Student: A methionine, with another just two residues away on the same strand, marks this site on a copper-binding protein from Pseudomonadota.

The target sequence is: MGKPAAGQTVHMANGKVTTVDTGTNVVTLAHEPVKSLNWPVMTMGFQVKDKMLLDKLIVGKTVDFEFTQAAKGYVITNE

The starting nanobody is: QVQLQESGGGLVQAGGSLRLSCAASGNISSLDESGWYRQAPGKEREFVAAIDSKGTTEYADSVKGRFTISRDNAKNTVYLQMNSLKPEDTAVYYCASDYNRYWGQGTQVTVSS

Structure prediction before any mutation:
Amino acid sequence: MGKPAAGQTVHMANGKVTTVDTGTNVVTLAHEPVKSLNWPVMTMGFQVKDKMLLDKLIVGKTVDFEFTQAAKGYVITNE
Amino acid sequence: QVQLQESGGGLVQAGGSLRLSCAASGNISSLDESGWYRQAPGKEREFVAAIDSKGTTEYADSVKGRFTISRDNAKNTVYLQMNSLKPEDTAVYYCASDYNRYWGQGTQVTVSS
């Protein structure tokens, strides 16, 4: 499936996985600042729609990840 | 499971103040963190402020010293006091809870010069 969404910004971040909720597919990460969005160091929740990505996000692991804004919240698109 | 409803938005002149409210209902016994985000036309949604169950707060640099987040656990409500408003604060303000798991529908804040 192509992704022709013009204007969709991919943001990059680094963070430590703090919780994984497989019932809702929400992962929380304590992340370093995200300059593209002027986010400080903070803990935030992200949706993970791809099961293979979700399986890679293990509590305690520090990851580099990519995310986009969704209509509500934010979605991890790559790890 | 959790519903969030923002209120308190409106039109205000630069230098003025508004207080936003976010009332939570439903299965709220597990809520730990709440926050405010805003989105202006043509821009991505940005973080404004957050508060956890211990009362620890975090703010975006652009609002520090002007905005204050607080919570009233008895009312299951989170507030954003916005002082010294500027035209660049114009946006739809959204509350979110449980580390962005739940989101409200948004309330418009418009700051005129």

How do they meet?

Tutor: Every structure and outcome here is computed, and none is backed by experiment. Numbering is sequential along each chain, with no antibody scheme. Your methionine is target Met44, touched by binder Tyr37 in the framework and Tyr99 and Asn100 in CDR3. Binder Phe47 and Trp103 cover neighbouring patches, while Gln39, Glu44 and Arg45 of the framework supply hydrogen bonds.

Student: What does the binder mutant Y99W/N100D do? Tyr99 rests on target Thr28, Thr43 and Met44 and shares a backbone hydrogen bond with Gly45; Asn100 touches target Met44.

Tutor: It ranks far lower, so the start remains the incumbent, the best design so far. No reliable pose emerges, leaving no way to tell whether the larger ring or the new charge is responsible.

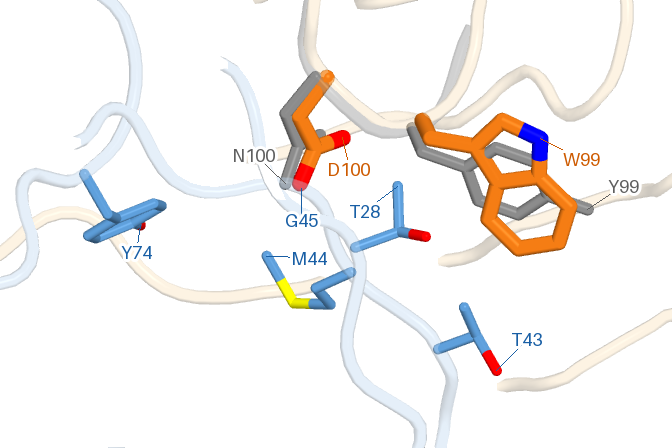
Y99W/N100D laid onto the earlier pose, with old side chains gray, new ones orange, and target residues including Thr43 and Met44 blue. Throughout, dashed lines are the polar contacts of just the one model drawn; the description keeps to bonds found in a majority of the models.

Student: And E58V in CDR2, where the glutamate lies against target Pro40?

Tutor: The modelled interface improves, and this becomes the incumbent. Valine keeps that contact, and a nonpolar side chain probably suits the proline ring better than a carboxylate. Elsewhere, binder Glu44 reaches target Gln69, and binder Arg45 gains hydrogen bonds to target Tyr74 and the Gly73 backbone.

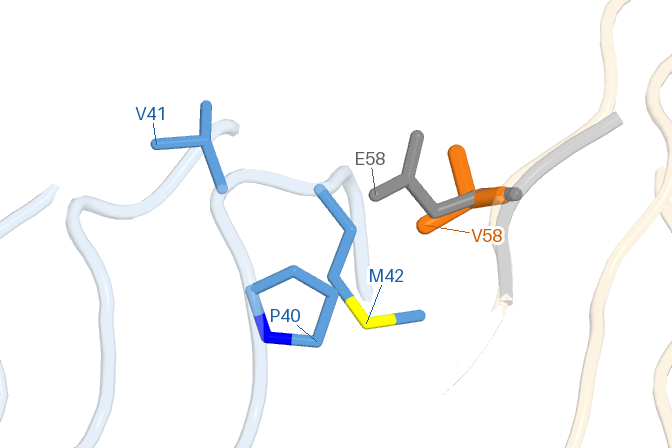
E58V beside target Pro40, Val41 and Met42.

Student: What about Y99T/N100F? Tyr99 now touches target Thr28 and Thr43 and bonds to Gly45, while Asn100 still meets target Met44.

Tutor: It comes out far behind in the prediction. Threonine keeps the backbone bond and touches target Thr43 and Met44 but leaves Thr28; phenylalanine covers target Met42 and Met44. Binder Arg45 loses its bond to target Tyr74, among other shifts, so fitting this loop may disturb the framework.

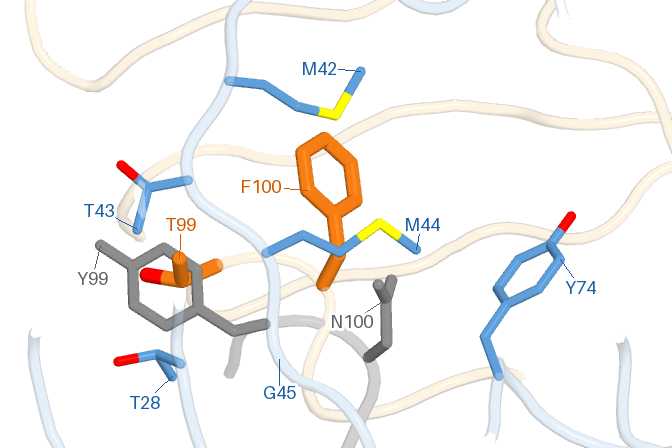
Y99T/N100F with target Thr28, Met42, Thr43 and Met44.

Student: Suppose only that asparagine against target Met44 changes, as in N100M?

Tutor: That is predicted to impair binding severely. Methionine touches target Met44, Gly45 and Tyr74, but binder Glu44 leaves target Leu37 and Gln69 for Thr9, and binder Arg45 now bonds to target Tyr74 through its backbone. In this setting, the rearrangement may cost more than the added packing returns.

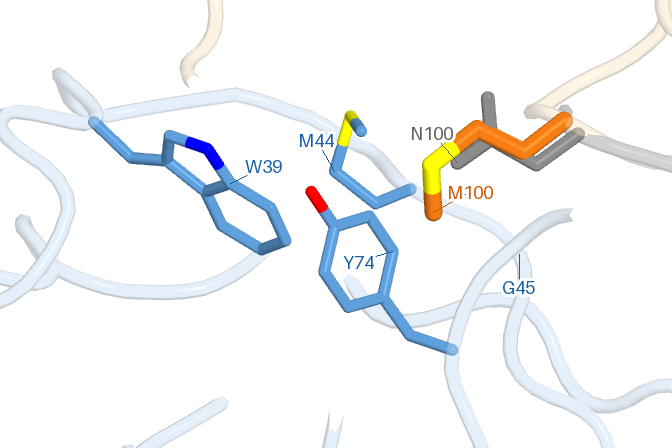
N100M among target Trp39, Met44, Gly45 and Tyr74.

Student: How does Y99D fare, replacing the ring on target Thr28 and Thr43?

Tutor: It ranks far lower, and the binder cannot be placed with confidence. Plausibly, a short, charged side chain gives up the ring's packing, and nothing in this design compensates.

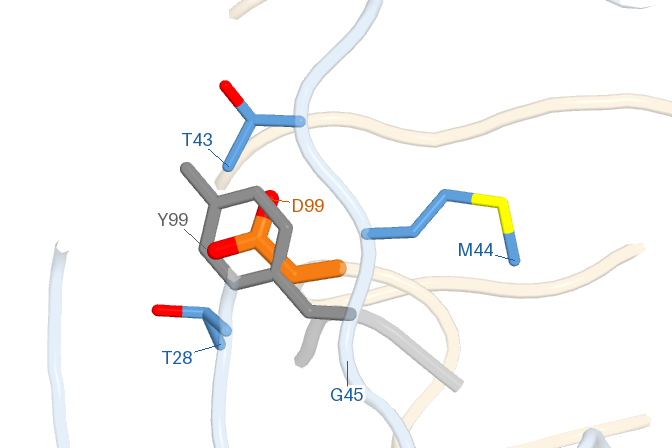
Y99D near target Thr28, Thr43, Met44 and Gly45.

Student: Y99F/N100F/R101Y alters those two loop positions plus Arg101, which forms a salt bridge with target Asp21 and touches Thr24 and Val26. What happens?

Tutor: The combination is predicted to be very damaging, again with no dependable pose. Losing the salt bridge could matter, but the three mutations cannot be separated.

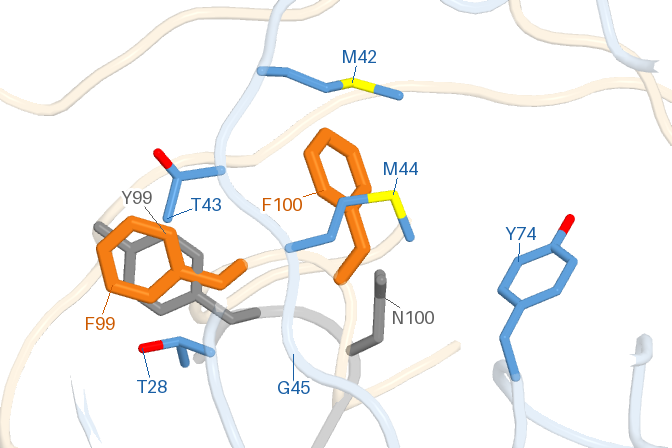
Y99F/N100F with target Thr28, Met42, Met44 and Tyr74.

Student: And K54R/V58Y/Y99F? Lys54 has no lasting contact, Val58 touches target Pro40, and Tyr99 holds target Thr28, Thr43 and Gly45.

Tutor: The modelled interface deteriorates. Arg54 stays unengaged, Tyr58 moves to target Met42, and Phe99 keeps both threonines but loses the backbone bond. Binder Asn100 also leaves target Met44, suggesting a less well seated CDR3.

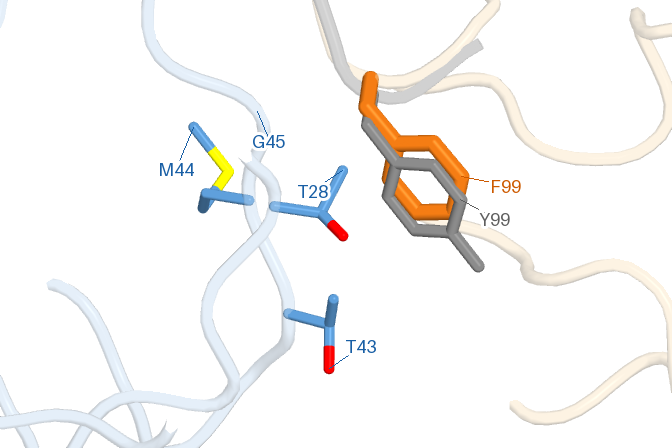
Y99F beside target Thr28, Thr43, Met44 and Gly45.

Student: What of D32N/S53W/V58Y? Of the old residues, only Val58 has a steady partner, target Pro40.

Tutor: It ranks lower. Neither Asn32 nor Trp53 engages the target, and Tyr58 merely grazes target Val41. Giving up the proline contact is a possible cause, though it is not isolated.

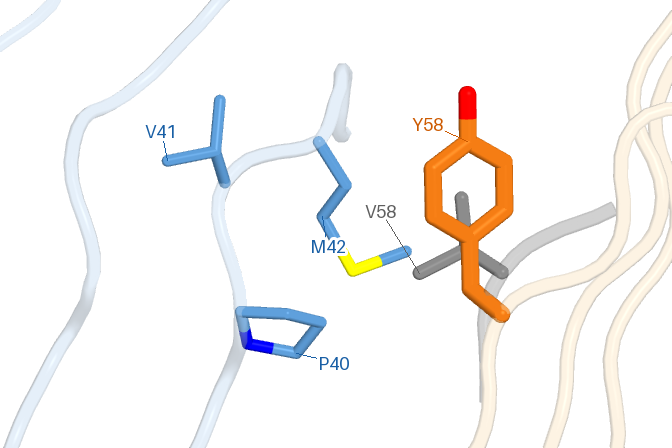
V58Y near target Pro40, Val41 and Met42.

Student: N100Y puts a ring where asparagine meets target Met44. How does that compare?

Tutor: It falls far behind in the prediction. Tyrosine contacts target Met42 and Met44, yet binder Arg45 loses its bonds to target Gly73 and Tyr74. A rigid ring here may fit only at the framework's expense.

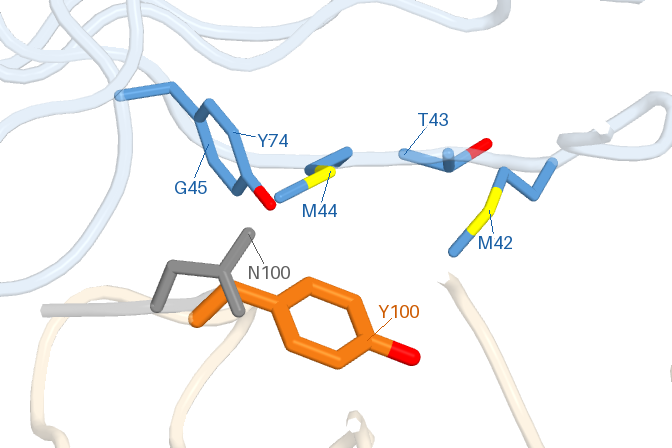
N100Y with target Met42, Met44 and Tyr74.

Student: And A50F in CDR2, where alanine only brushes target Met42?

Tutor: This is predicted to impair binding. Phenylalanine just skims target Thr43, so its bulk buys no real packing; beyond that, the contacts offer no explanation.

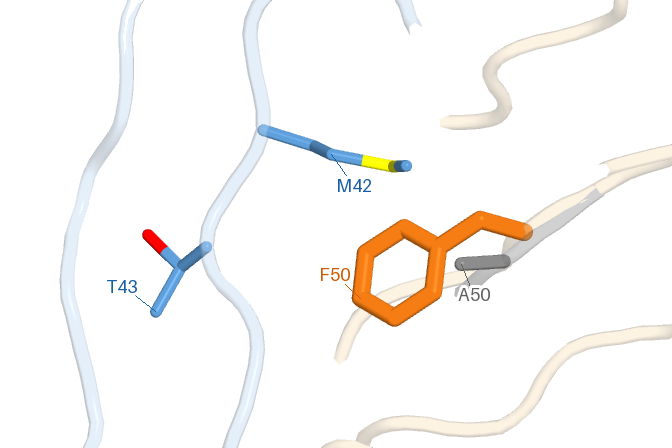
A50F beside target Met42 and Thr43.

Student: What does V58F/D98G do? Val58 sits on target Pro40, and Asp98 in CDR3 has no steady target contact.

Tutor: It comes out ahead in the prediction, and both mutations carry forward. Phe58 lies against target Met42, while Gly98 remains unengaged. Binder Tyr37 gains target Tyr74, although binder Arg45 loses its bond to that residue and Tyr99 its backbone bond. The ring's packing, the removed charge or a more flexible loop could each contribute.

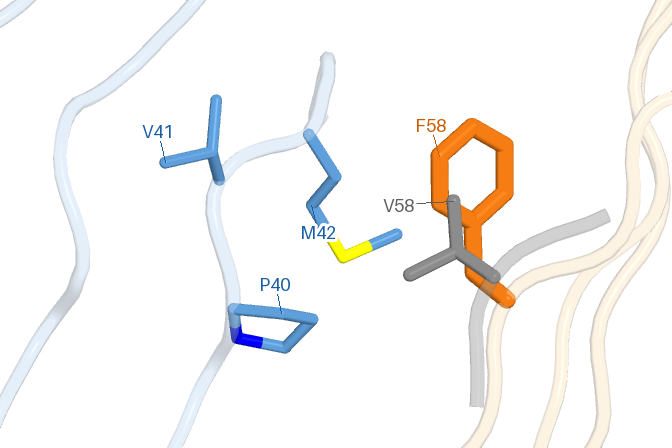
V58F with target Pro40, Val41 and Met42.

Student: From that incumbent, what about E33N/Y99D? Glu33 in CDR1 has no lasting contact, and Tyr99 covers target Thr28, Thr43 and Met44.

Tutor: The mutant ranks lower. Asn33 gains a hydrogen bond to the backbone of target Thr43, but Asp99 touches only target Thr28. The new bond apparently does not repay the lost packing.

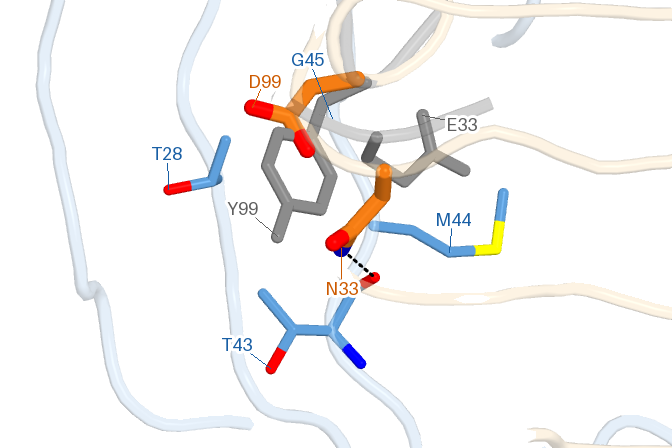
E33N/Y99D near target Thr28, Thr43, Met44 and Gly45.

Student: And N100M on this incumbent, where Asn100 hydrogen-bonds to the backbone of target Gly45?

Tutor: The modelled interface deteriorates. Methionine trades that bond for contact with target Met44 and Tyr74, while binder Tyr37 loses the same tyrosine. The loop may miss its polar link to the strand.

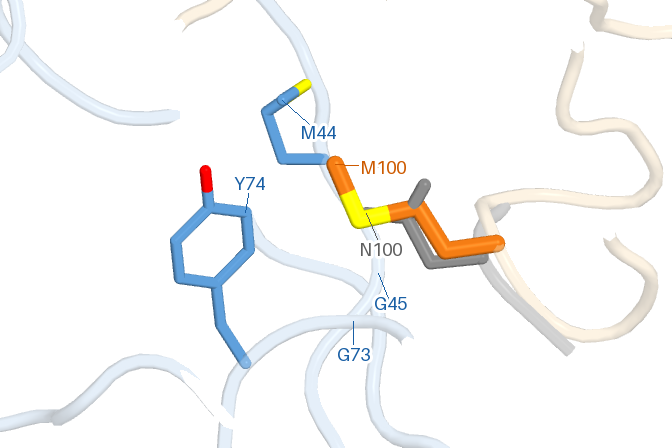
N100M among target Met44, Gly45, Gly73 and Tyr74.

Student: What about E33N/Y99D/N100M? It replaces the unengaged glutamate, the tyrosine on target Thr28, Thr43 and Met44, and the asparagine bonded to target Gly45.

Tutor: It is predicted to improve binding and becomes the incumbent, although both of its parts rank lower separately. Asn33 bonds to the target Thr43 backbone, Asp99 touches target Thr43 and pairs backbone to backbone with Gly45, and Met100 lies on target Met42 and Met44. Binder Gln39 also regains its bond to target Gln69, while Phe58 leaves target Met42. Perhaps the smaller residue 99 lets the flexible methionine settle against both target methionines, replacing the ring's packing while the loop stays bonded to the strand.

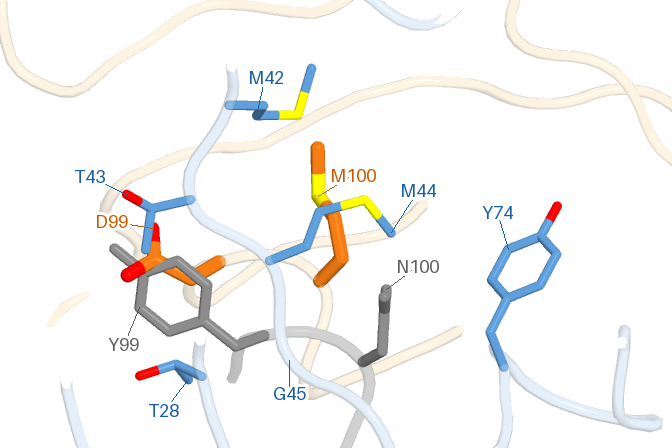
Y99D/N100M with target Met42, Thr43, Met44 and Gly45.

Student: How does D99Y/M100N/R101K fare? Asp99 and Met100 have those contacts, and Arg101 now rests on target Val26 and Thr28.

Tutor: It ranks far lower. Tyr99 recovers its packing and keeps the backbone bond, but Asn100 and Lys101 make only glancing contacts. Weaker packing at both positions is a likely cause.

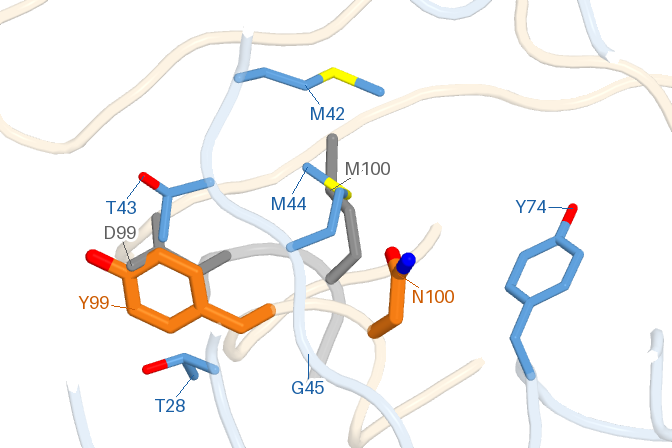
D99Y/M100N beside target Thr28, Met42, Thr43 and Met44.

Student: And N33M/R101F, changing the asparagine bonded to target Thr43 and the arginine on target Val26 and Thr28?

Tutor: The modelled interface deteriorates sharply. Met33 touches target Met42, but its side chain cannot donate a hydrogen bond as an amide can. Phe101 retains only target Val26. Either loss might be responsible.

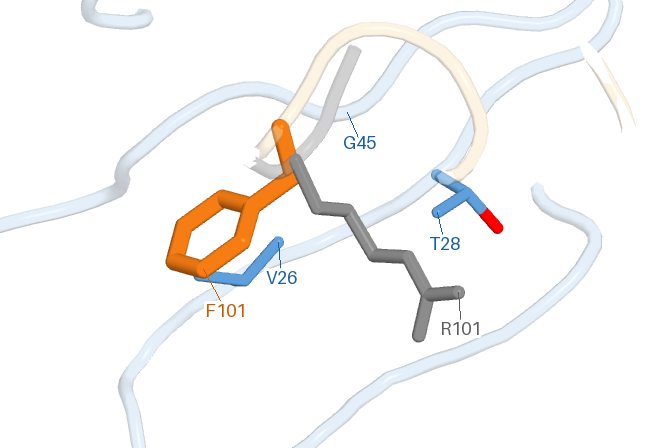
R101F near target Val26, Thr28 and Gly45.

Student: F58W/R101S replaces the same arginine along with Phe58, now on target Pro40. What follows?

Tutor: It is predicted to be highly damaging. Tryptophan keeps the proline contact, whereas serine has no steady partner. That points toward the shortening of residue 101, without clearing the larger ring.

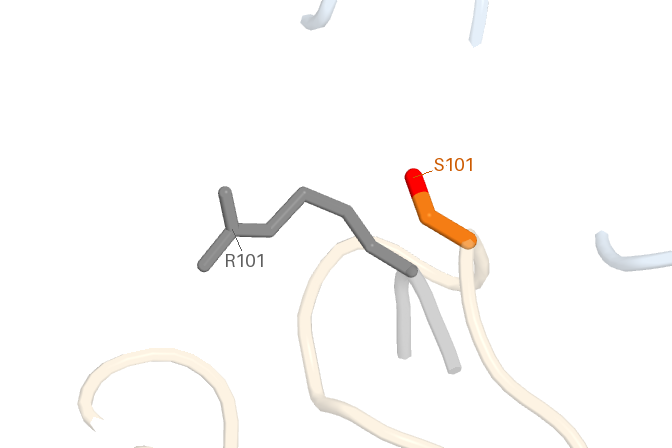
R101S, with the old binder laid onto the new pose and no target residue close enough to draw.

Student: What about N33F/M100F? Asn33 bonds to target Thr43, and Met100 covers target Met42 and Met44.

Tutor: It comes out far behind in the prediction. Phe33 loses the bond and scarcely reaches that threonine. Phe100 touches target Met44, Gly45, Gly73 and Tyr74 but leaves Met42. Touching more residues seemingly cannot replace the specific fit of the old pair.

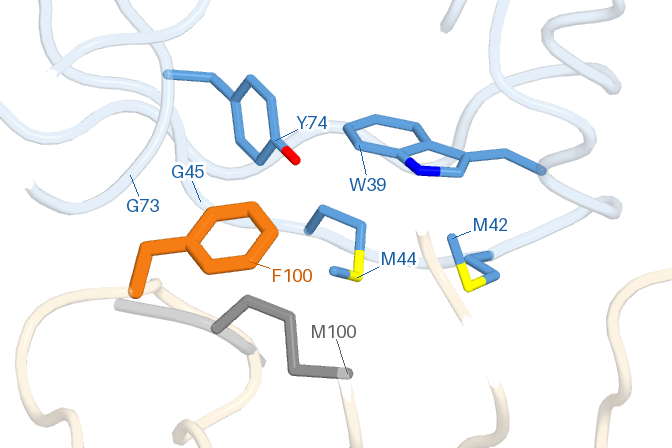
M100F among target Trp39, Met42, Met44 and Tyr74.

Student: Which design is best overall?

Tutor: The one carrying E33N/E58F/D98G/Y99D/N100M relative to the start. It ranks far higher than the starting nanobody, and its predicted interface is confident.

Its sequence is: QVQLQESGGGLVQAGGSLRLSCAASGNISSLDNSGWYRQAPGKEREFVAAIDSKGTTFYADSVKGRFTISRDNAKNTVYLQMNSLKPEDTAVYYCASGDMRYWGQGTQVTVSS

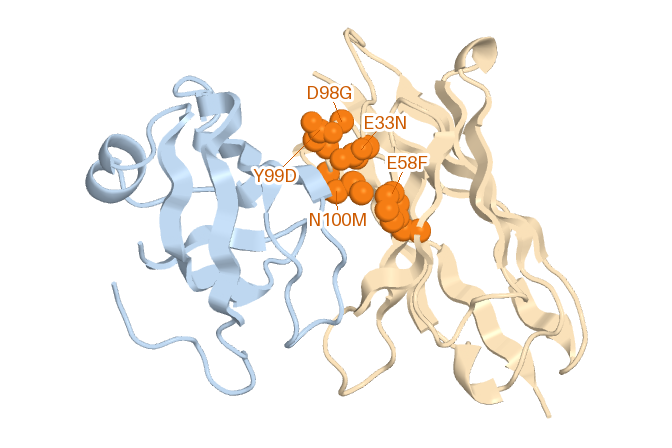
The whole final complex, target pale blue and binder pale orange, with side chains that differ from the start as orange spheres.

Student: So what does this target want from a binder?

Tutor: The predictions favor a broad framework contact. Binder Phe47 covers target Trp39, Pro40 and Met42; binder Tyr37 meets target Trp39; and binder Trp103 lies on target Met44 and Lys72 through Tyr74. On the polar side, binder Gln39 and Arg45 bond to target Gln69, the arginine also holds the backbone of the following loop, and binder Glu44 bonds to target His11. These positions are never mutated, so their importance is inferred from contacts alone.

In the binder's loops, the predictions favor a flexible methionine at 100 against the target's methionine pair, together with aspartate at 99, backbone-bonded to target Gly45, and an amide at 33 reaching target Thr43. Those three are favored as a set. Position 58 prefers a nonpolar side chain by target Pro40, either valine or phenylalanine accompanied by Gly98, and position 101 does best with arginine's long reach to target Val26 and Thr28.

The predictions disfavor every mutant with a ring at 100, tyrosine or tryptophan at 58, phenylalanine at 50, a hydrophobic residue at 33 or a replacement for Arg101, though most of these come with other mutations. They also argue against introducing Asp99 or Met100 without its partners.